# Antibody Fv designs against a macro domain-containing protein from Eubacteriales

Target sequence: MIYKYEECDLFCVPSSYYLVQCISADFAMGAGIAVQFNKHFNVRENLKRRYGNVIAEWDGSWTKGFCVQDGRVFNLVTKRNYFHKPTEETMRNALFDLREQAKEQRIKMLAMPKIGAGLDKMPWKVVLSIIIEVFNDEDITILVCDNSHERELREKVRDFAEESAEKTEPCKRSFNR

Starting Fv, with VH and VL each numbered sequentially: VH: EVQLVESGGGLIQPGGSLRLSCAASGLTVSSYPMSWVRQAPGKGLEWVSVIIIFGDTNYADSVKGRFTISRDNSKNTLYLQMNSLRAEDTAVYYCARSDPSLSSWGQGTLVTVSS VL: DIQMTQSPSSLSASVGDRVTITCQASQDISNYLNWYQQKPGKAPKLLIYDATSLQTGVPSRFSGSGSGTDFTFTISSLQPEDIATYYCQQYDELPFTFGQGTRLEIK

Backbone model:
């Protein structure tokens, strides 16, 4: 495994990267980075159209946690409902399933935010240790994109000014590889 | 500073309709799950409804089909449309940020359903 | 629906006393439990989330413990401003449900 950490916009990484996020089995995707995933890839609507949700799959599995792909986006199903939280076990199982799906498709490059660390409140150090455990022996590049400082600033400006009209084009100065 | 201000409560007869409003400042209602919670006089708390940022809604069984949660993002306001009101709907109604703990609350508006 | 049962329904205690309130869920809710304080004439205030986590700005005399079906809320040294009704609330599944409340008075 090649591990990379960058202060970058996940949605500006080269198109050779497949993207990763965490979601709930109910497909509510109620906050956080899921808004941007849906804006760029229509992930929520695509998954809802194909499956409705995956609650039955969650409830019926002996091991909780799995991965559902929508095109370039791998969606780690780490919790049942949007108001729940993942565990180390569900995160590990979802990442393992991602690994197997990526390996079958010969995918060599994954990019992700600091999954589990935001609204799910998992310590990033713990999540990173699970990523290393799952992918250590794999021929794959894992890029972690951290834009939390910029995102926090934009949320404060939006709350005061409700300003979103300045975004006319996607990414202008990031990884165009 | 977050402020949630409910309005639109009052006295209504059974079978009537009423729309509650929750005006927000210091937060954007479209950016968080938002809930209505009610409390009958001298009684405990009852969750009523939630709307999530993509617009999906859920309701307590006691109000399903009669109440509709909605929002107007241009006014930064949450609504509860209450139809076919019954005496058991008499309560103080609170709006709250619901992600998932009810972390910010309004002060409530009283709805009284009586003949 | 998940039923939440609080005990006691009311209690009186003196300033400085340790106060304990219990909450029992009708099924395993893991740690998906909150505690709220409601002072007379006011909206509820979140004190504890995820069964044990103290909300920002809440005094350290408040604590929560438990998981599964049995939960405990504790005030280590009761203060005069703690006169309130206290509620537990589960969020393991919809509809979210509250306990019936515990009214706390200062003797």
């Amino acid at each position: 495994m090649i591990y990379k950490y960058e202060e970058c916009d996940l949605f500006c990484v080269p198109s050779s990267y497949y993207l990763v996020q965490c979601i709930s089995a109910d497909f509510a995707m109620g906050a956080g980075i899921a808004v941007q995933f849906n804006k760029h890839f229509n992930v929520r609507e695509n998954l809802k159209r194909r499956y409705g949700n995956v609650i039955a799959e969650w409830d019926g599995s002996w091991t909780k946690g799995f991965c559902v792909q929508d095109g370039r986006v791998f969606n780690l199903v780490t919790k049942r409902n949007y108001f729940h939280k993942p565990t180390e076990e569900t995160m590990r199982n979802a990442l393992f399933d991602l690994r197997e799906q990526a390996k079958e498709q010969r995918i060599k490059m994954l990019a992700m935010p600091k999954i589990g660390a935001g609204l799910d409140k998992m310590p990033w150090k713990v999540v990173l240790s699970i990523i290393i455990e799952v992918f250590n022996d794999e021929d794959i590049t894992i890029l972690v994109c951290d834009n939390s400082h910029e995102r926090e600033l934009r949320e404060k400006v939006r709350d005061f000014a409700e300003e979103s009209a300045e975004k006319t084009e996607p990414c202008k100065r990031s990884f165009n590889r | 500073e977050v402020q949630l201000v409910e309005s639109g409560g009052g006295l209504i007869q059974p079978g009537g309709s009423l729309r509650l409003s929750c005006a927000a400042s210091g937060l954007t209602v479209s950016s968080y799950p938002m809930s209505w919670v009610r409390q009958a006089p001298g009684k405990g708390l009852e969750w009523v409804s939630v709307i999530i940022i993509f617009g999906d809604t859920n309701y307590a069984d006691s109000v399903k089909g009669r109440f509709t949660i909605s929002r107007d993002n241009s006014k930064n306001t949450l609504y509860l449309q209450m139809n076919s009101l019954r005496a058991e709907d008499t309560a103080v109604y609170y709006c709250a940020r619901s992600d998932p703990s009810l972390s910010s609350w309004g002060q409530g508006t009283l709805v009284t359903v009586s003949s | 629906d998940i039923q939440m049962t609080q005990s006691p329904s009311s209690l009186s205690a003196s300033v400085g006393d340790r106060v304990t309130i219990t909450c029992q869920a009708s099924q395993d809710i893991s740690n998906y439990l909150n505690w709220y304080q409601q002072k007379p004439g006011k909206a509820p205030k979140l004190l504890i989330y995820d069964a044990t986590s103290l909300q920002t700005g809440v005094p350290s005399r408040f604590s929560g413990s438990g998981s599964g079906t049995d939960f405990t809320f504790t005030i280590s040294s009761l203060q005069p401003e703690d006169i309130a009704t206290y509620y537990c609330q589960q969020y393991d599944e919809l509809p979210f449900t509250f306990g019936q409340g515990t009214r706390l008075e200062i003797k």

Every structure and binding outcome here is computed, not measured.

Design 1. The VH S31Y/VL Y91K variant has weaker predicted binding than the baseline, the starting Fv. VH Tyr31 rests against target Arg158, which serine only grazes. However, VL Lys91 gives up the tyrosine's packing on target Phe83, and VL Tyr32 loses its hydrogen bond to the target's Lys85 backbone. These losses probably outweigh the gain.

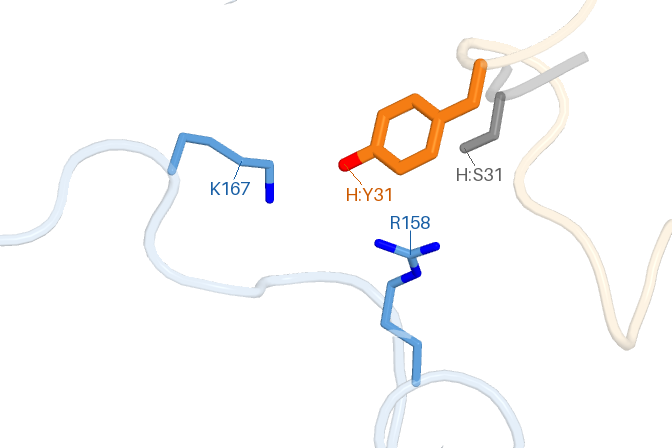
VH S31Y beside target Arg158 and Lys167, with the old side chain gray, the new one orange and the target's residues blue. Dashes in these pictures mark polar contacts in a single prediction; some don't hold up in repeat predictions, and the text doesn't count them.

Design 2. Computationally, the binder carrying VH V29F/I52G compares very unfavorably with the baseline. It has no reliable docked structure. VH Val29 makes no lasting target contact, whereas VH Ile52 packs against target Ala28 and Tyr82. Glycine removes that hydrophobic support, though the bulkier VH Phe29 could also disturb CDR-H1.

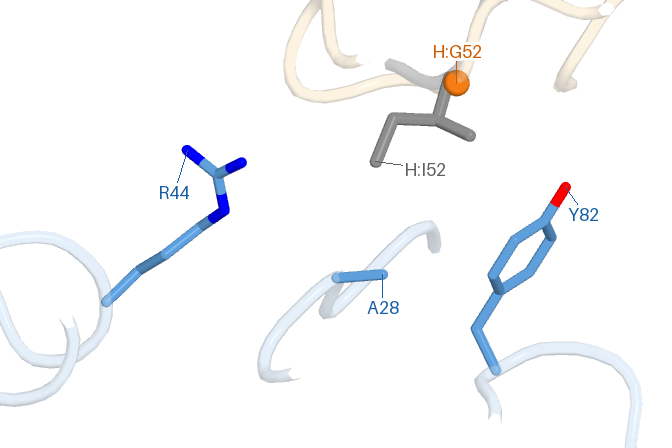
VH I52G overlaid on the baseline's pose, with target Ala28, Arg44 and Tyr82.

Design 3. Introduce VH I53Y/F54M and predicted binding declines sharply. VH Tyr53 keeps the isoleucine's contacts with target Gly30 and Ala31. VH Phe54 lies against target Met29, Val35, Asn38 and Arg44, but methionine retains only Arg44. Losing the broad ring is a plausible cause, although the changes are not separated.

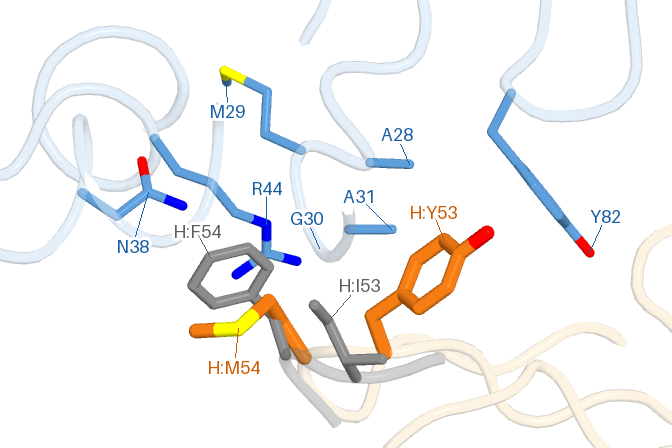
VH I53Y/F54M with target Met29, Gly30, Ala31, Asn38 and Arg44.

Design 4. For VH I53T/VL Y49N, modelled binding is much weaker than the baseline's. VH Thr53 hydrogen-bonds to the target's Gly30 backbone but no longer covers Ala31, while neighboring VH Phe54 trades target Val35 for Gly30. VL Asn49 loses the framework tyrosine's faint contacts with target Lys85 and Lys121. The new hydrogen bond apparently cannot offset these shifts.

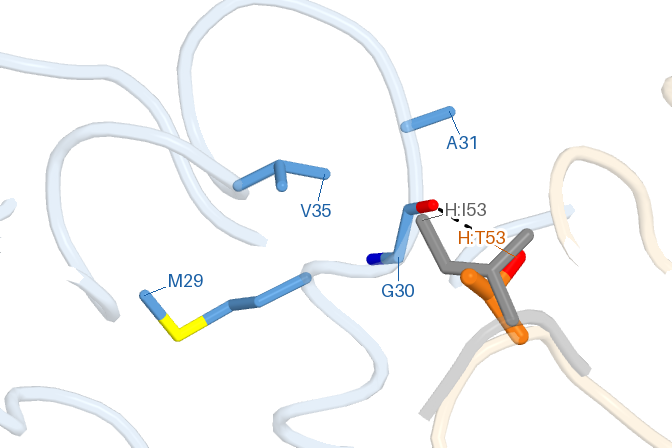
VH I53T with target Met29, Gly30, Ala31 and Val35.

Design 5. The binder carrying VH F54V/VL F96G falls far below the baseline in computed binding. Its placement on the target is uncertain. Two aromatic contacts are cut back at once, VH Phe54 on the patch around target Val35 and VL Phe96 on target Phe83, and either loss could be responsible.

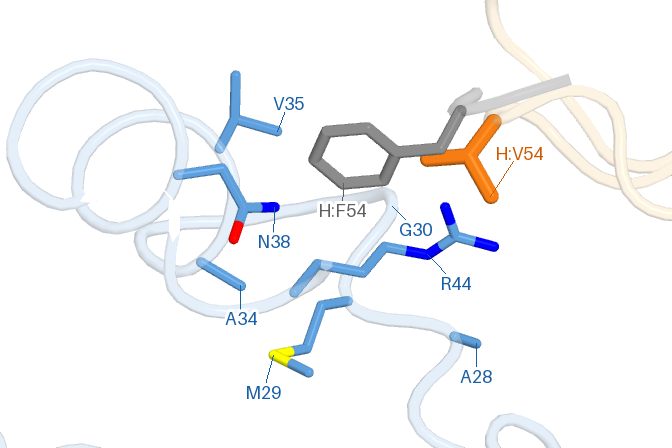
VH F54V with target Met29, Val35, Asn38 and Arg44.

Design 6. Make VH I53H and the prediction is a large drop in binding. Histidine keeps target Gly30 but exchanges Ala31 for Val35, and VH Phe54 gains contact with Gly30. As a lone change, it shows that this position is sensitive. A rigid ring may fit the target's glycine-rich loop poorly, though the contacts do not explain so large a drop.

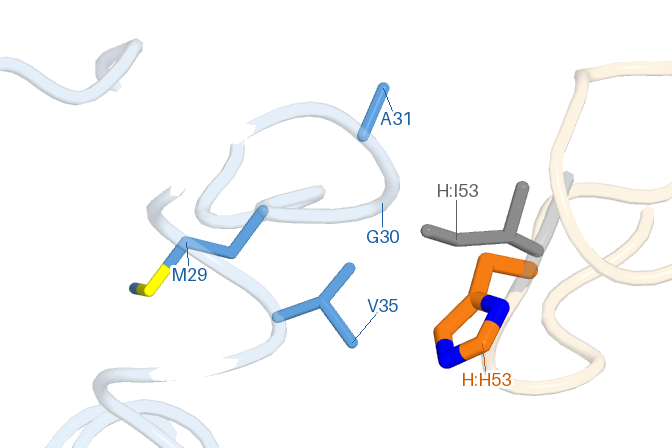
VH I53H with target Met29, Gly30, Ala31 and Val35.

Design 7. With VL D50G, predicted binding is on par with the baseline's. The aspartate's packing and salt bridge with target Lys85 both disappear, so this pairing seems to contribute little, perhaps because water competes for the charges. The baseline keeps VL Asp50.

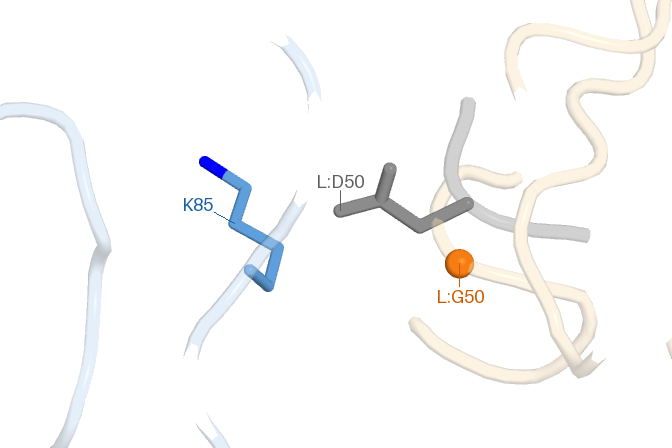
VL D50G beside target Lys85.

Design 8. Computationally, VH P33L/VL E93P binds far less well than the baseline. No dependable binding mode emerges. VH Pro33 sits against target Tyr82, where leucine may be too large. VL Glu93 only brushes target Phe83, but proline there could distort CDR-L3, so the cause remains open.

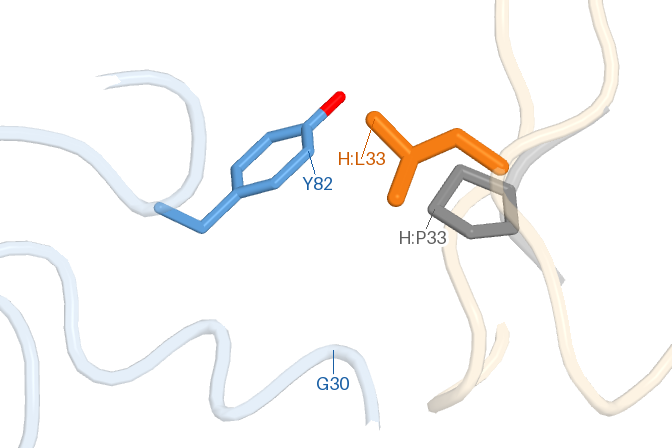
VH P33L overlaid on the baseline's pose, with target Gly30 and Tyr82.

Design 9. Introduce VH D99Y/VL L94M and predicted binding improves. VH Asp99 has no consistent partner, whereas tyrosine reaches target Leu119. VL Met94 keeps the leucine's contact with target Phe83 and adds Tyr82. Both extend hydrophobic coverage, which probably explains the gain, though their shares are unknown. This design becomes the baseline.

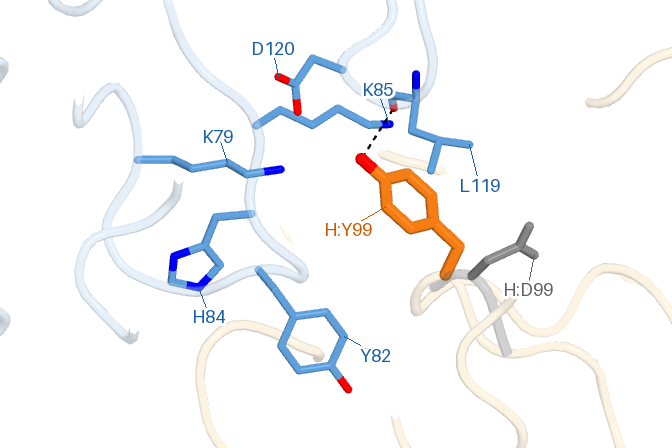
VH D99Y with target Lys79, Tyr82 and Leu119.

Design 10. The VH D56N variant is predicted to bind much more weakly than the new baseline. It cannot be placed reliably on the target. VH Asp56 forms salt bridges with the target's helical residues Arg44 and Lys48. Asparagine is similar in size but neutral, which points to the charge as the requirement.

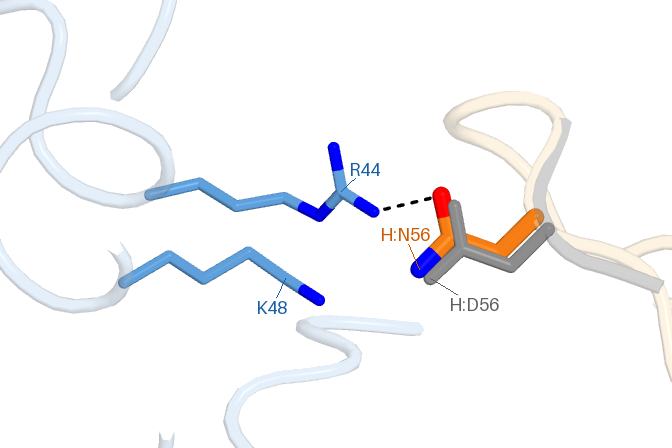
VH D56N with target Arg44 and Lys48.

Design 11. In the model, the binder carrying VH I53Q compares favorably with the baseline. Glutamine preserves the packing on target Gly30 and Ala31 and hydrogen-bonds to the backbone of Met29, Ala31 and Gly32, while its own main chain bonds to that of Gly30. VH Pro33 and Ile52 also settle against target Gly30. A slender, flexible amide appears to reach this loop's backbone in a way that short threonine and the rings of histidine and tyrosine do not. The change is carried forward.

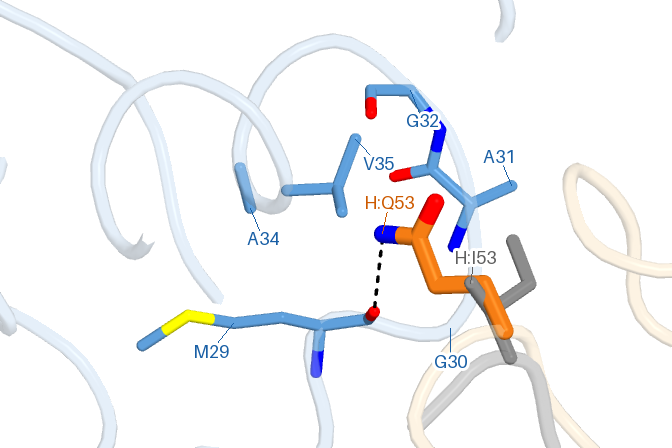
VH I53Q with target Met29, Gly30, Ala31 and Gly32.

Design 12. Add VH Y32W/P100D and the result is better predicted binding. VH Tyr32 only skims target Gly30, Ala31 and Leu119, while the larger tryptophan packs against Leu119. VH Asp100 exchanges the proline's contact with target Phe83 for a salt bridge to Lys85. Either could supply the gain, and both enter the baseline.

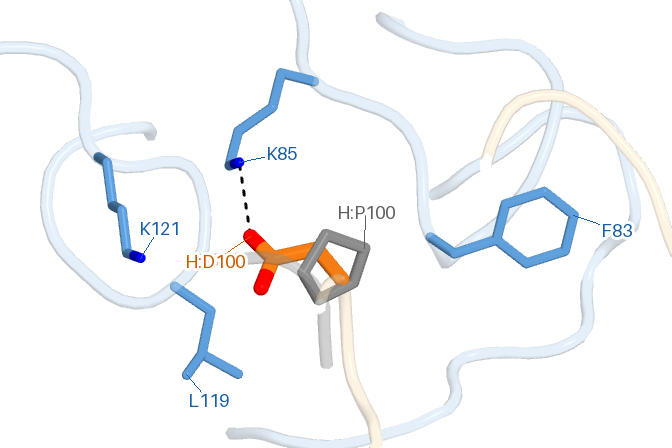
VH P100D with target Phe83, Lys85, Leu119 and Lys121.

Design 13. For VL Y49D, computed binding is about level with the baseline's. Aspartate turns a glancing contact with target Lys121 into a salt bridge, but the cost of desolvating the charges may cancel the benefit. The baseline retains VL Tyr49.

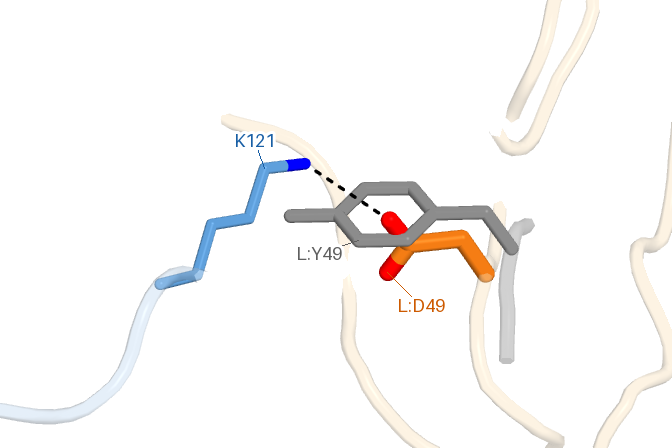
VL Y49D beside target Lys121.

Design 14. Computationally, the binder carrying VH I52N fares far worse than the baseline. It yields no trustworthy complex. VH Ile52 packs against target Ala28, Gly30 and Tyr82, and polar asparagine is probably a poor substitute there. Together with the glycine in design 2, this suggests a need for hydrophobic bulk.

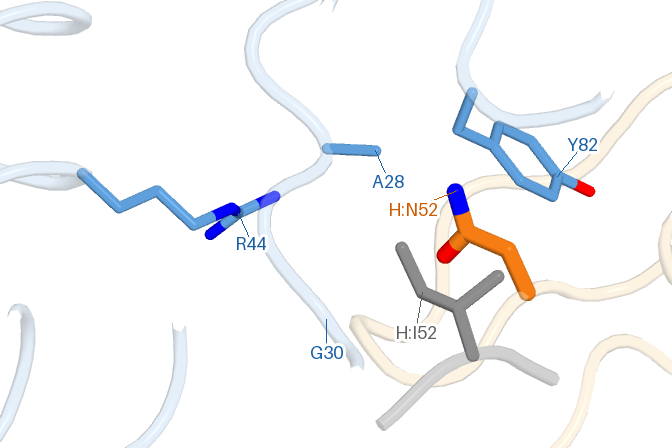
VH I52N with target Ala28, Gly30, Arg44 and Tyr82.

Design 12 is the best overall, carrying VH Y32W/I53Q/D99Y/P100D and VL L94M. Its interface is confidently modelled, and its predicted binding is far stronger than the starting Fv's.

Its sequence: VH: EVQLVESGGGLIQPGGSLRLSCAASGLTVSSWPMSWVRQAPGKGLEWVSVIIQFGDTNYADSVKGRFTISRDNSKNTLYLQMNSLRAEDTAVYYCARSYDSLSSWGQGTLVTVSS VL: DIQMTQSPSSLSASVGDRVTITCQASQDISNYLNWYQQKPGKAPKLLIYDATSLQTGVPSRFSGSGSGTDFTFTISSLQPEDIATYYCQQYDEMPFTFGQGTRLEIK

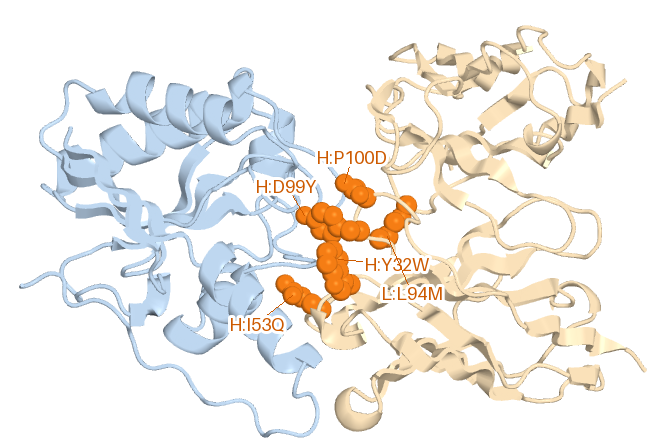
The whole final complex, with the target pale blue, the binder pale orange and the side chains that differ from the start as orange spheres.

The clearest predicted preferences lie in CDR-H2. They favor hydrophobic VH Ile52 against target Ala28, Gly30 and Tyr82, VH Gln53 bonding to the target's Met29–Gly32 backbone, and negatively charged VH Asp56 between target Arg44 and Lys48. Paired changes also suggest keeping aromatic VH Phe54 on the patch around target Val35.

Elsewhere, with evidence from pairs only, the predictions favor nonpolar coverage. VH Trp32 and Tyr99 cover target Leu119, and in the best design VH Tyr99 also packs on target Ala31 and Tyr82 and hydrogen-bonds to Lys79 and the Tyr82 backbone. Compact VH Pro33 meets target Tyr82, while VL Tyr91, Met94 and Phe96 surround target Phe83.

The models argue against shrinking these hydrophobic contacts, making VH 52 polar, placing a ring or threonine at VH 53, or neutralizing VH 56. Salt bridges from VL 49 and 50 to target Lys121 and Lys85 make little predicted difference, and the separate value of the bridge from VH Asp100 is untested.